Side-chain edits in a minibinder against a phage head-tail adaptor

The target was a phage head-tail adaptor from a Gammaproteobacteria bacterium.

Target sequence: MSFDALLIHICNIGALTQGVGDAYGLPAETFPASYTDQECRIMANAGKEVKVGAEVYISDWTLFLPDDITVDEQDRISNIRLRSDSTVIDAGTYEVIKVIPRSDGVDEHHKELALRKVD

Starting binder sequence: PSAAAMQKRANDFAQYLFDFLMEQFREFLKDPTPKNRAHMRTFKASMRDLARDFPMLRKQHEEFYQKYLKNN

Predicted complex (target, then binder):
């Protein structure tokens, strides 16, 4: 069985983009799609403390991606569905808290994302 | 990448997923609310499917089954 066959879900990835300021000069944050229906694997976790700099977040969900997918902290994950038939797994939107490249010490195999729900 | 290298990557990822699922199953077992039990059912199914498709996981899955599942 191949690596790709282990990615049983799909999601949309929105890349954080700072927009031009509104009438009051405040820049808008937008999340234009960087990937649509991206193969992934999502799993619940028992609530992990994730340290990002001096801040600590609670992450209830872990997402696995191929190592060649570009994703950064503060990006959005949404529209999580089964890859096979598009059945909705979770309709919500999640913030990427941390991106962890995982390897065997020689080659990077995949990315592990710590997520928290934002809505 | 060679066929062997691609299979090694798949095997390593499958092993990582299995270990992750087992760790989370144990954590959820500490507080088995109905929501957490639903997660545990998903984890059991995922571990079974991984062991079916990746033979090197079958021994670990059998041990998991004997320890947690044989009476259910």
């Amino acid at each position: 069985m191949s690596f790709d066959a282990l990615l049983i879900h799909i999601c949309n990835i929105g890349a954080l983009t700072q927009g031009v300021g509104d009438a009051y000069g405040l820049p808008a944050e937008t999340f234009p799609a960087s990937y649509t229906d991206q193969e992934c694997r999502i799993m619940a976790n028992a609530g992990k403390e994730v340290k990002v700099g001096a801040e600590v977040y609670i992450s209830d969900w872990t997402l696995f991606l191929p190592d060649d997918i570009t994703v950064d902290e503060q990006d959005r994950i949404s529209n999580i569905r089964l890859r096979s038939d598009s059945t909705v797994i979770d309709a919500g939107t999640y913030e990427v808290i941390k991106v962890i490249p995982r390897s065997d010490g020689v080659d990077e195999h995949h990315k592990e994302l710590a997520l928290r729900k934002v809505d | 990448p060679s066929a062997a290298a691609m299979q090694k990557r798949a095997n390593d990822f499958a092993q990582y997923l299995f270990d992750f699922l087992m760790e989370q199953f144990r954590e959820f077992l500490k507080d088995p609310t109905p929501k957490n039990r639903a997660h545990m059912r998903t984890f059991k199914a995922s571990m079974r499917d991984l062991a079916r498709d990746f033979p090197m996981l079958r021994k670990q899955h059998e041990e998991f089954y004997q320890k947690y599942l044989k009476n259910n």

All structures and binding effects described here were computed, and none should be taken as an experimental measurement.

1. The first design introduced A14F into the starting binder, the initial template, and predicted binding was far weaker. Ala14, in the binder's first helix, had only grazed target Leu6, and with phenylalanine no reliable pose emerged. The ring probably needed more room than the site offered.

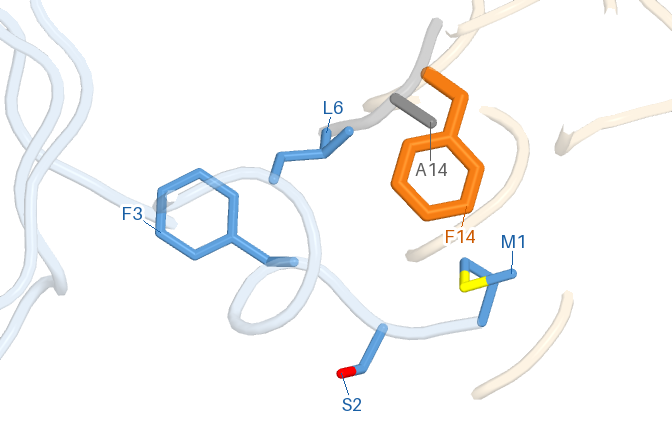
A14F beside target Met1, Ser2, Phe3 and Leu6, with the old side chain in gray, the new one in orange and target residues in blue. Dashes in these pictures mark polar contacts in a single prediction; some don't hold up in repeat predictions, and the text doesn't count them.

2. L21A with F28M outperformed the template in silico and replaced it. In the first helix, Ala21 gave up most of leucine's packing on target Met43, while Met28 kept the ring's contacts with target Ala44, Asn45 and Ala46. Binder Ala14 now packed on target Leu6. Smaller or more flexible side chains may have let the helix settle, but neither edit was tested alone.

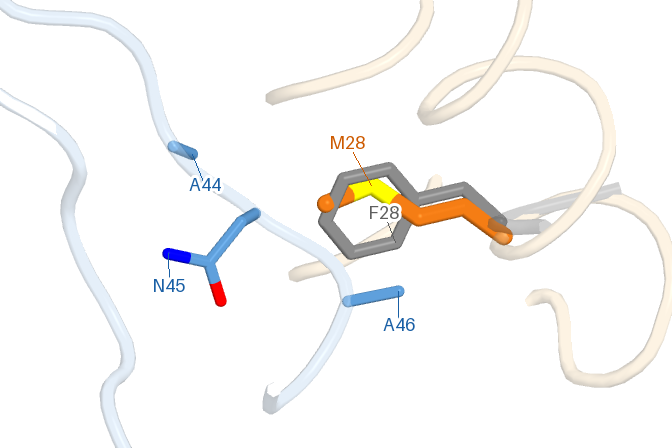
F28M near target Ala44, Asn45 and Ala46.

3. R9K left predicted binding about the same and was not retained. Like arginine, the first-helix lysine packed on target Phe3 and His109 and formed a salt bridge with target Asp67, suggesting that either long, positive side chain served.

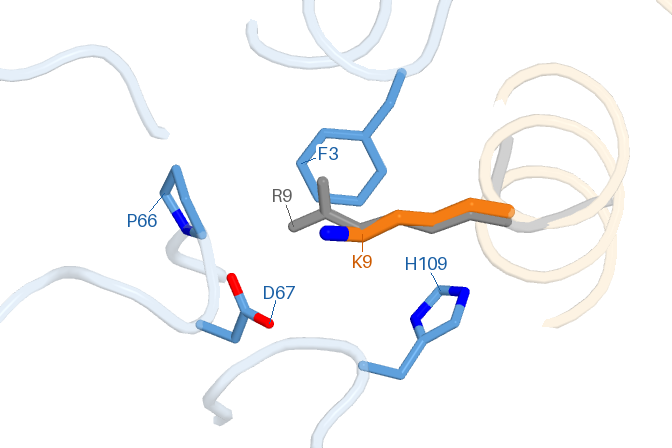
R9K among target Phe3, Pro66, Asp67 and His109.

4. R9W with Q24V was expected to be a far weaker binder. The template's Arg9 had paired with target Asp67, and its Gln24, farther along the helix, had hydrogen-bonded to the backbone of target Ala46. Neither replacement could be expected to reproduce those bonds, but without a dependable pose the cause remained uncertain.

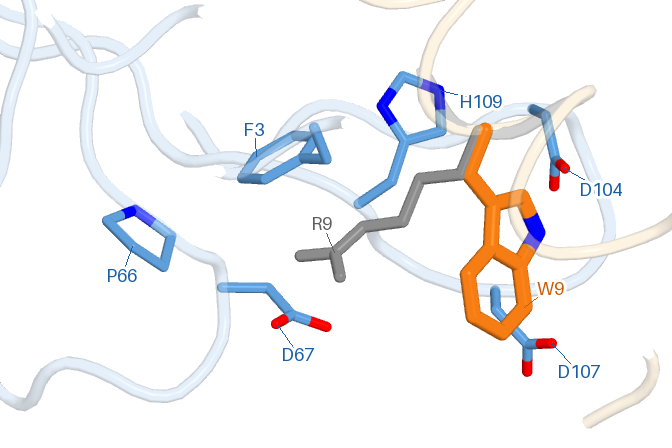
R9W laid onto the earlier design's pose, near target Phe3, Asp67 and His109.

5. With A14M and L50Y, the modelled interaction got weaker. Met14 still packed on target Leu6, and Tyr50, in the second helix, turned a marginal contact with target Arg41 into packing and a hydrogen bond. However, binder Ala10 lost target Phe3 and binder Leu17 lost target Leu6, so added bulk may have displaced the first helix.

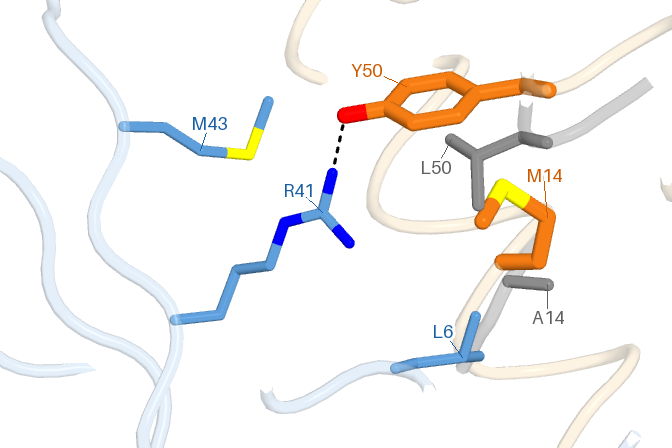
L50Y and A14M beside target Leu6, Arg41 and Met43.

6. Q7Y with L50F made little difference in silico, and the template stood. Near the binder's N-terminus, Tyr7 lost glutamine's hydrogen bond to the backbone of target Met1, while Phe50 packed more fully on target Leu6 and Arg41. The effects may have cancelled, or both may have been small.

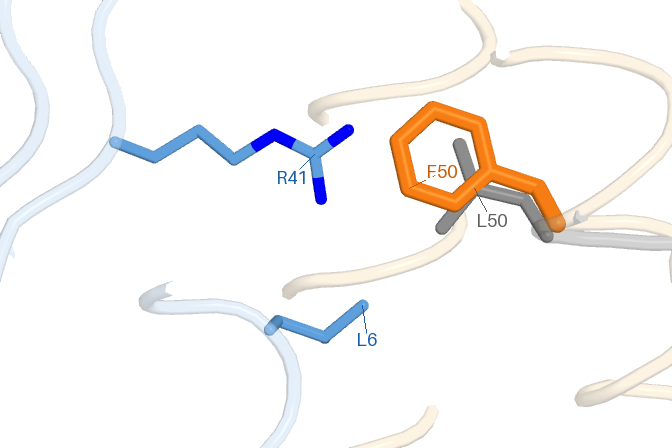
L50F next to target Leu6 and Arg41.

7. F43H was predicted to boost binding, and this design became the template. In the second helix, Phe43 had packed on target Met43 and Ala44. Histidine kept the former contact and hydrogen-bonded to the backbone of the latter, while binder Lys35 gained a salt bridge with target Asp60. A polar ring probably suited this strand because it could both pack and satisfy an available backbone group.

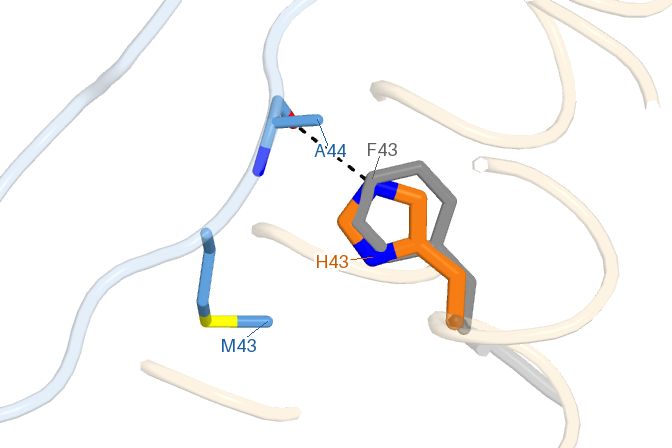
F43H against target Met43 and Ala44.

8. F54W performed about as well as the template in silico and was set aside. Both rings at this binder loop position packed on target Met1 and Leu6, so the larger one found no new partner.

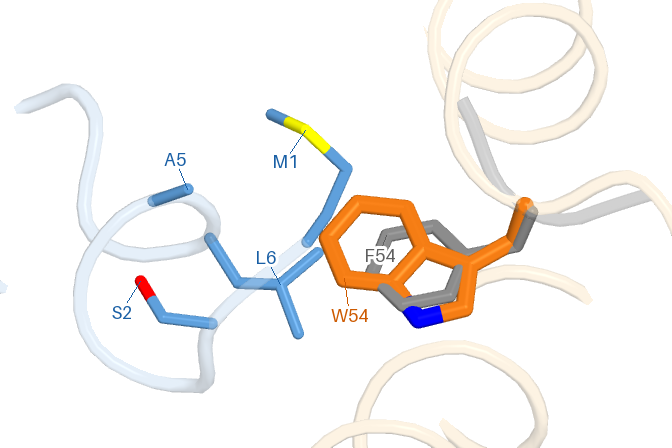
F54W near target Met1, Ser2, Ala5 and Leu6.

9. Predicted binding was weaker with F13I. From the first helix, Phe13 had reached target Phe3, Leu6, Leu7, Phe64, His109 and His110. Isoleucine lost Leu7, Phe64 and His110 from that group. Its branching close to the backbone may have suited both this hydrophobic pocket and the helix poorly.

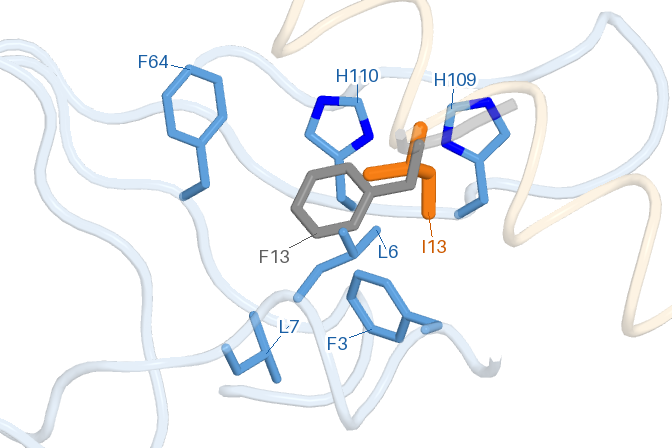
F13I among target Phe3, Leu6, Leu7, Phe64, His109 and His110.

10. F13Y underperformed the template in silico by a wide margin. Tyrosine kept all of phenylalanine's partners, and only binder Ala14's contact with target Leu6 disappeared, so the contacts hardly explained the result. The hydroxyl may have been crowded or buried without a hydrogen-bond partner.

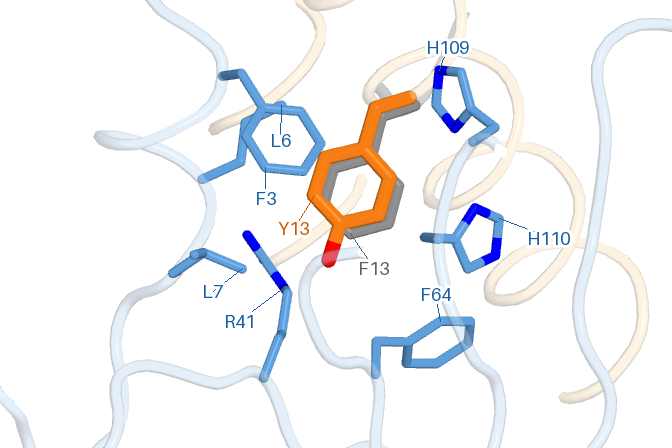
F13Y among target Phe3, Leu6, Leu7, Arg41 and Phe64.

11. L17W with F20L was predicted to diminish binding. Midway along the first helix, Trp17 kept target Arg41, Met43 and Phe64 but lost Leu6, and Leu20 no longer reached target Thr62. Binder Ala10, Phe13 and Ala14 also lost contacts. Shifting bulk between these positions probably disturbed the fit, although their separate effects were unknown.

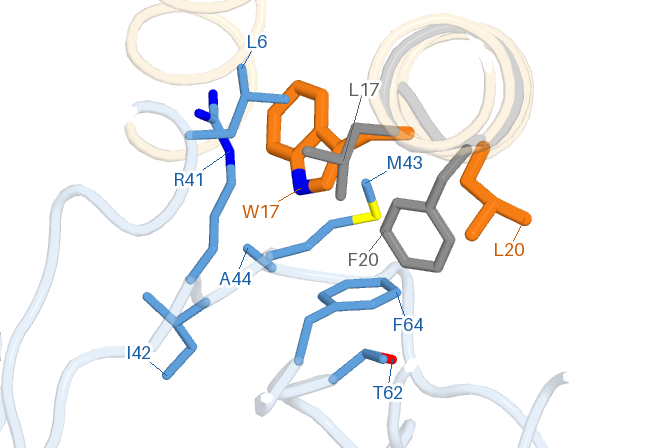
L17W and F20L beside target Leu6, Arg41, Met43, Thr62 and Phe64.

12. F13L left the modelled interaction essentially unchanged and was not carried forward. Leucine kept target Phe3, Leu6 and His110 but lost Leu7, Phe64 and His109, and binder Tyr16 lost its hydrogen bonds to target Arg102 and Glu112. The contacts did not explain this tolerance, though leucine is nonpolar and favors helices more than isoleucine does.

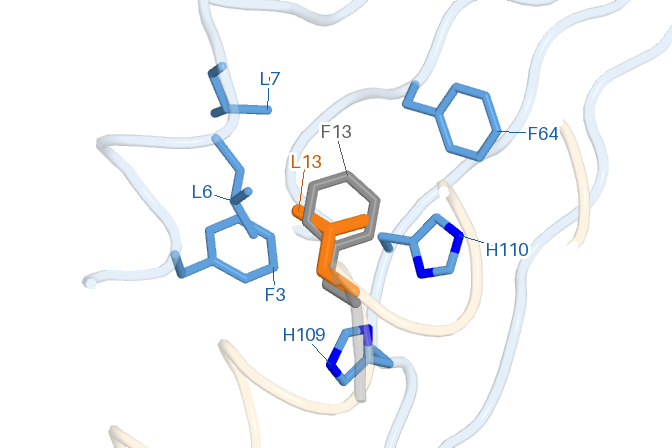
F13L among target Phe3, Leu6, Leu7, Phe64 and His110.

13. With L50I, predicted binding stayed about level, so the template was kept. Isoleucine packed on target Leu6 and Arg41, which leucine had only brushed. As with phenylalanine earlier, closer contact here brought no evident benefit.

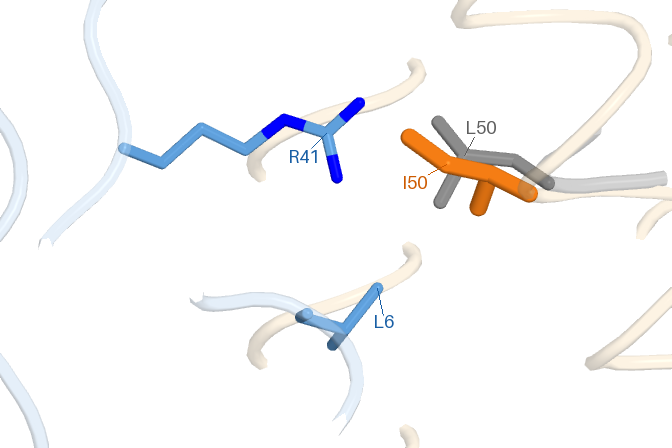
L50I next to target Leu6 and Arg41.

14. Y16W with Q24R was expected to bind about as well as the template and was not adopted. In the first helix, Trp16 packed on target Arg102 and His110 but lost tyrosine's hydrogen bonds to target Arg102 and Glu112. Arg24 lost the bond to the target Ala46 backbone and approached the like charge of target Lys48. These losses cost surprisingly little, suggesting that the bonds were not essential.

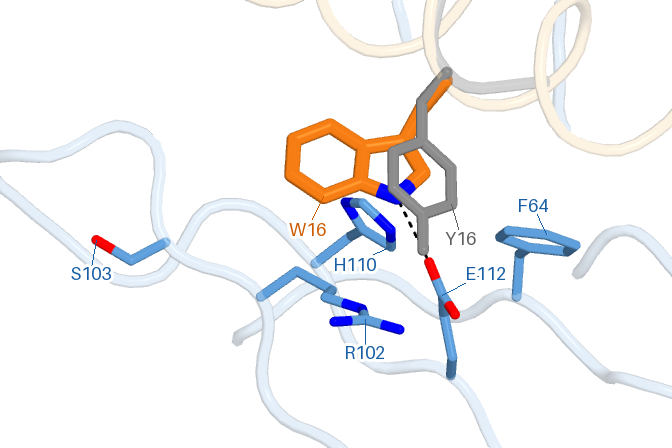
Y16W near target Phe64, Arg102, His110 and Glu112.

15. The modelled interaction got weaker with F13E and K35N. Glu13 hydrogen-bonded to target His110 but lost target Leu6, Leu7 and Phe64, while Asn35, in the second helix, gave up the salt bridge with target Asp60. A charge in the hydrophobic pocket was a plausible cause, although the lost bridge could also have contributed.

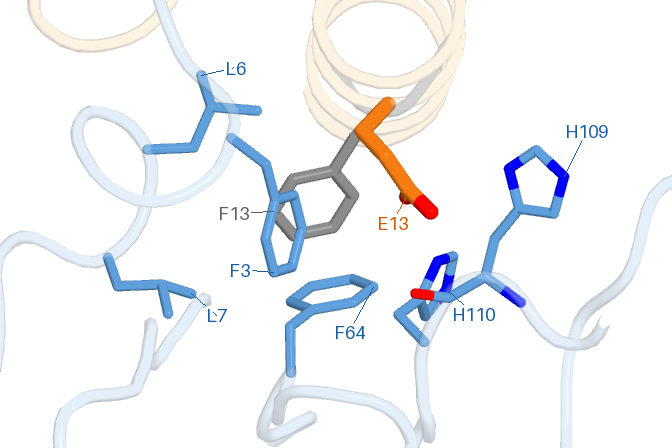
F13E among target Phe3, Leu6, Phe64, His109 and His110.

16. A14W was expected to be a weaker binder. Tryptophan packed on target Leu6, as alanine had, and gained nothing else. Every design that enlarged this position had underperformed, consistent with limited space, although size alone did not explain why phenylalanine, on an earlier template, had caused the larger drop.

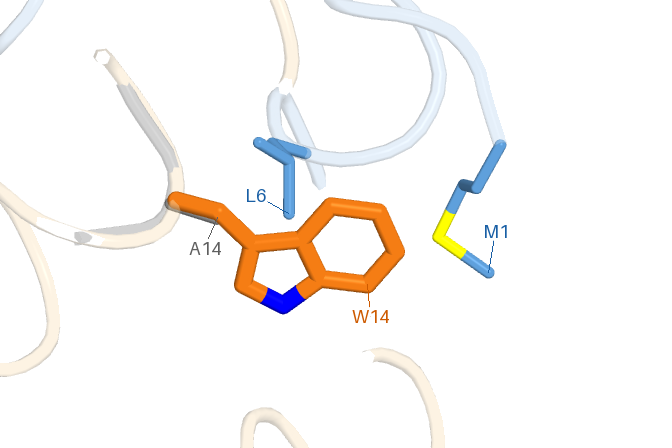
A14W beside target Met1 and Leu6.

17. D12A with F54W had no clear effect on predicted binding, and neither edit was kept. Ala12, in the first helix, packed on target His109 as aspartate had, and Trp54 again lay against target Met1 and Leu6. The negative charge at binder position 12 appeared dispensable.

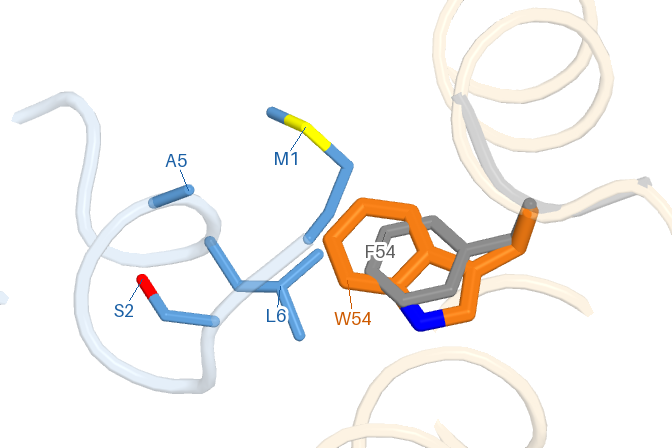
F54W near target Met1, Ser2, Ala5 and Leu6.

18. R9K, now made on the template containing His43, roughly matched it in silico and was not retained. Lysine kept the packing on target Phe3 and His109 and the backbone hydrogen bond to the latter. This time it lacked the salt bridge with target Asp67, implying that the bridge contributed little.

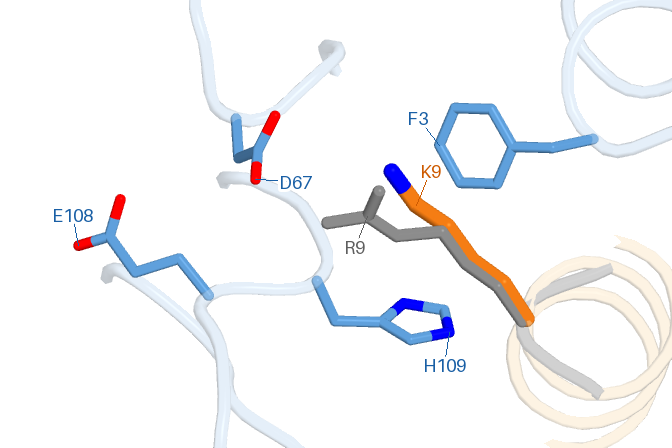
R9K among target Phe3, Asp67, Glu108 and His109.

19. M28I with L50Q underperformed in silico. Met28 had lain along target Ala44, Asn45 and Ala46, whereas Ile28 only skimmed Ala46, and binder His39 lost target Trp61. Gln50, like leucine, scarcely met target Leu6 and Arg41. Isoleucine's shorter reach was a likely cause, but a cost from the polar glutamine could not be excluded.

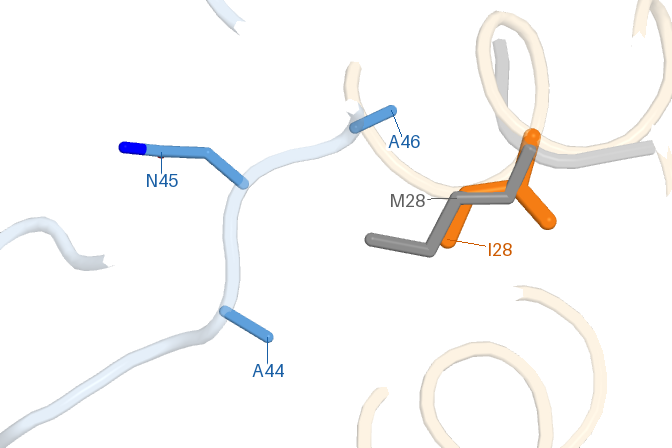
M28I near target Ala44, Asn45 and Ala46.

The best design overall was the seventh, carrying L21A, F28M and F43H. It had a confidently modelled interface and was expected to be a far stronger binder than the starting sequence.

Final binder sequence: PSAAAMQKRANDFAQYLFDFAMEQFREMLKDPTPKNRAHMRTHKASMRDLARDFPMLRKQHEEFYQKYLKNN

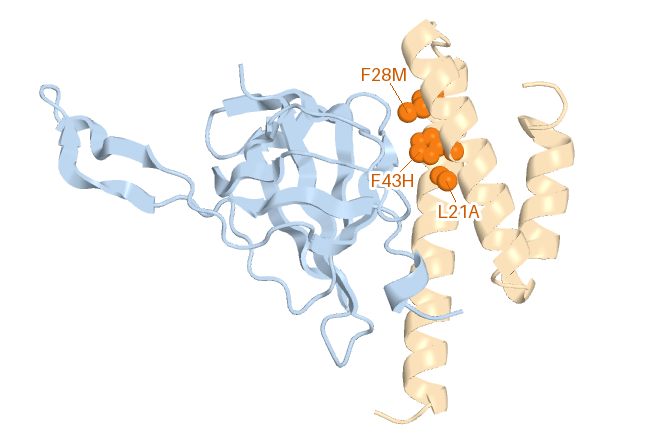
The whole final complex, with the target in pale blue, the binder in pale orange and side chains that differ from the start as orange spheres.

The predictions favored a binder whose first helix laid a hydrophobic face across target Phe3, Leu6, Met43 and Phe64. Binder position 13 suited phenylalanine or leucine, position 14 suited a small alanine, and Leu17 with Phe20 was the preferred neighboring pair. Along target residues 43 to 46, the favored binder combination was a small Ala21, a long, flexible Met28 and a His43 able to hydrogen-bond to the target backbone.

Around this core, the models accepted arginine or lysine at binder position 9, alanine at 12, hydrophobic alternatives at 50 and either phenylalanine or tryptophan at 54, without rewarding the changes. They disfavored bulk at 14 and tyrosine or isoleucine at 13. On the less certain evidence of paired edits, they also disfavored a charge at 13, a shorter branched side chain at 28, and hydrophobic replacement of Arg9 and Gln24 together.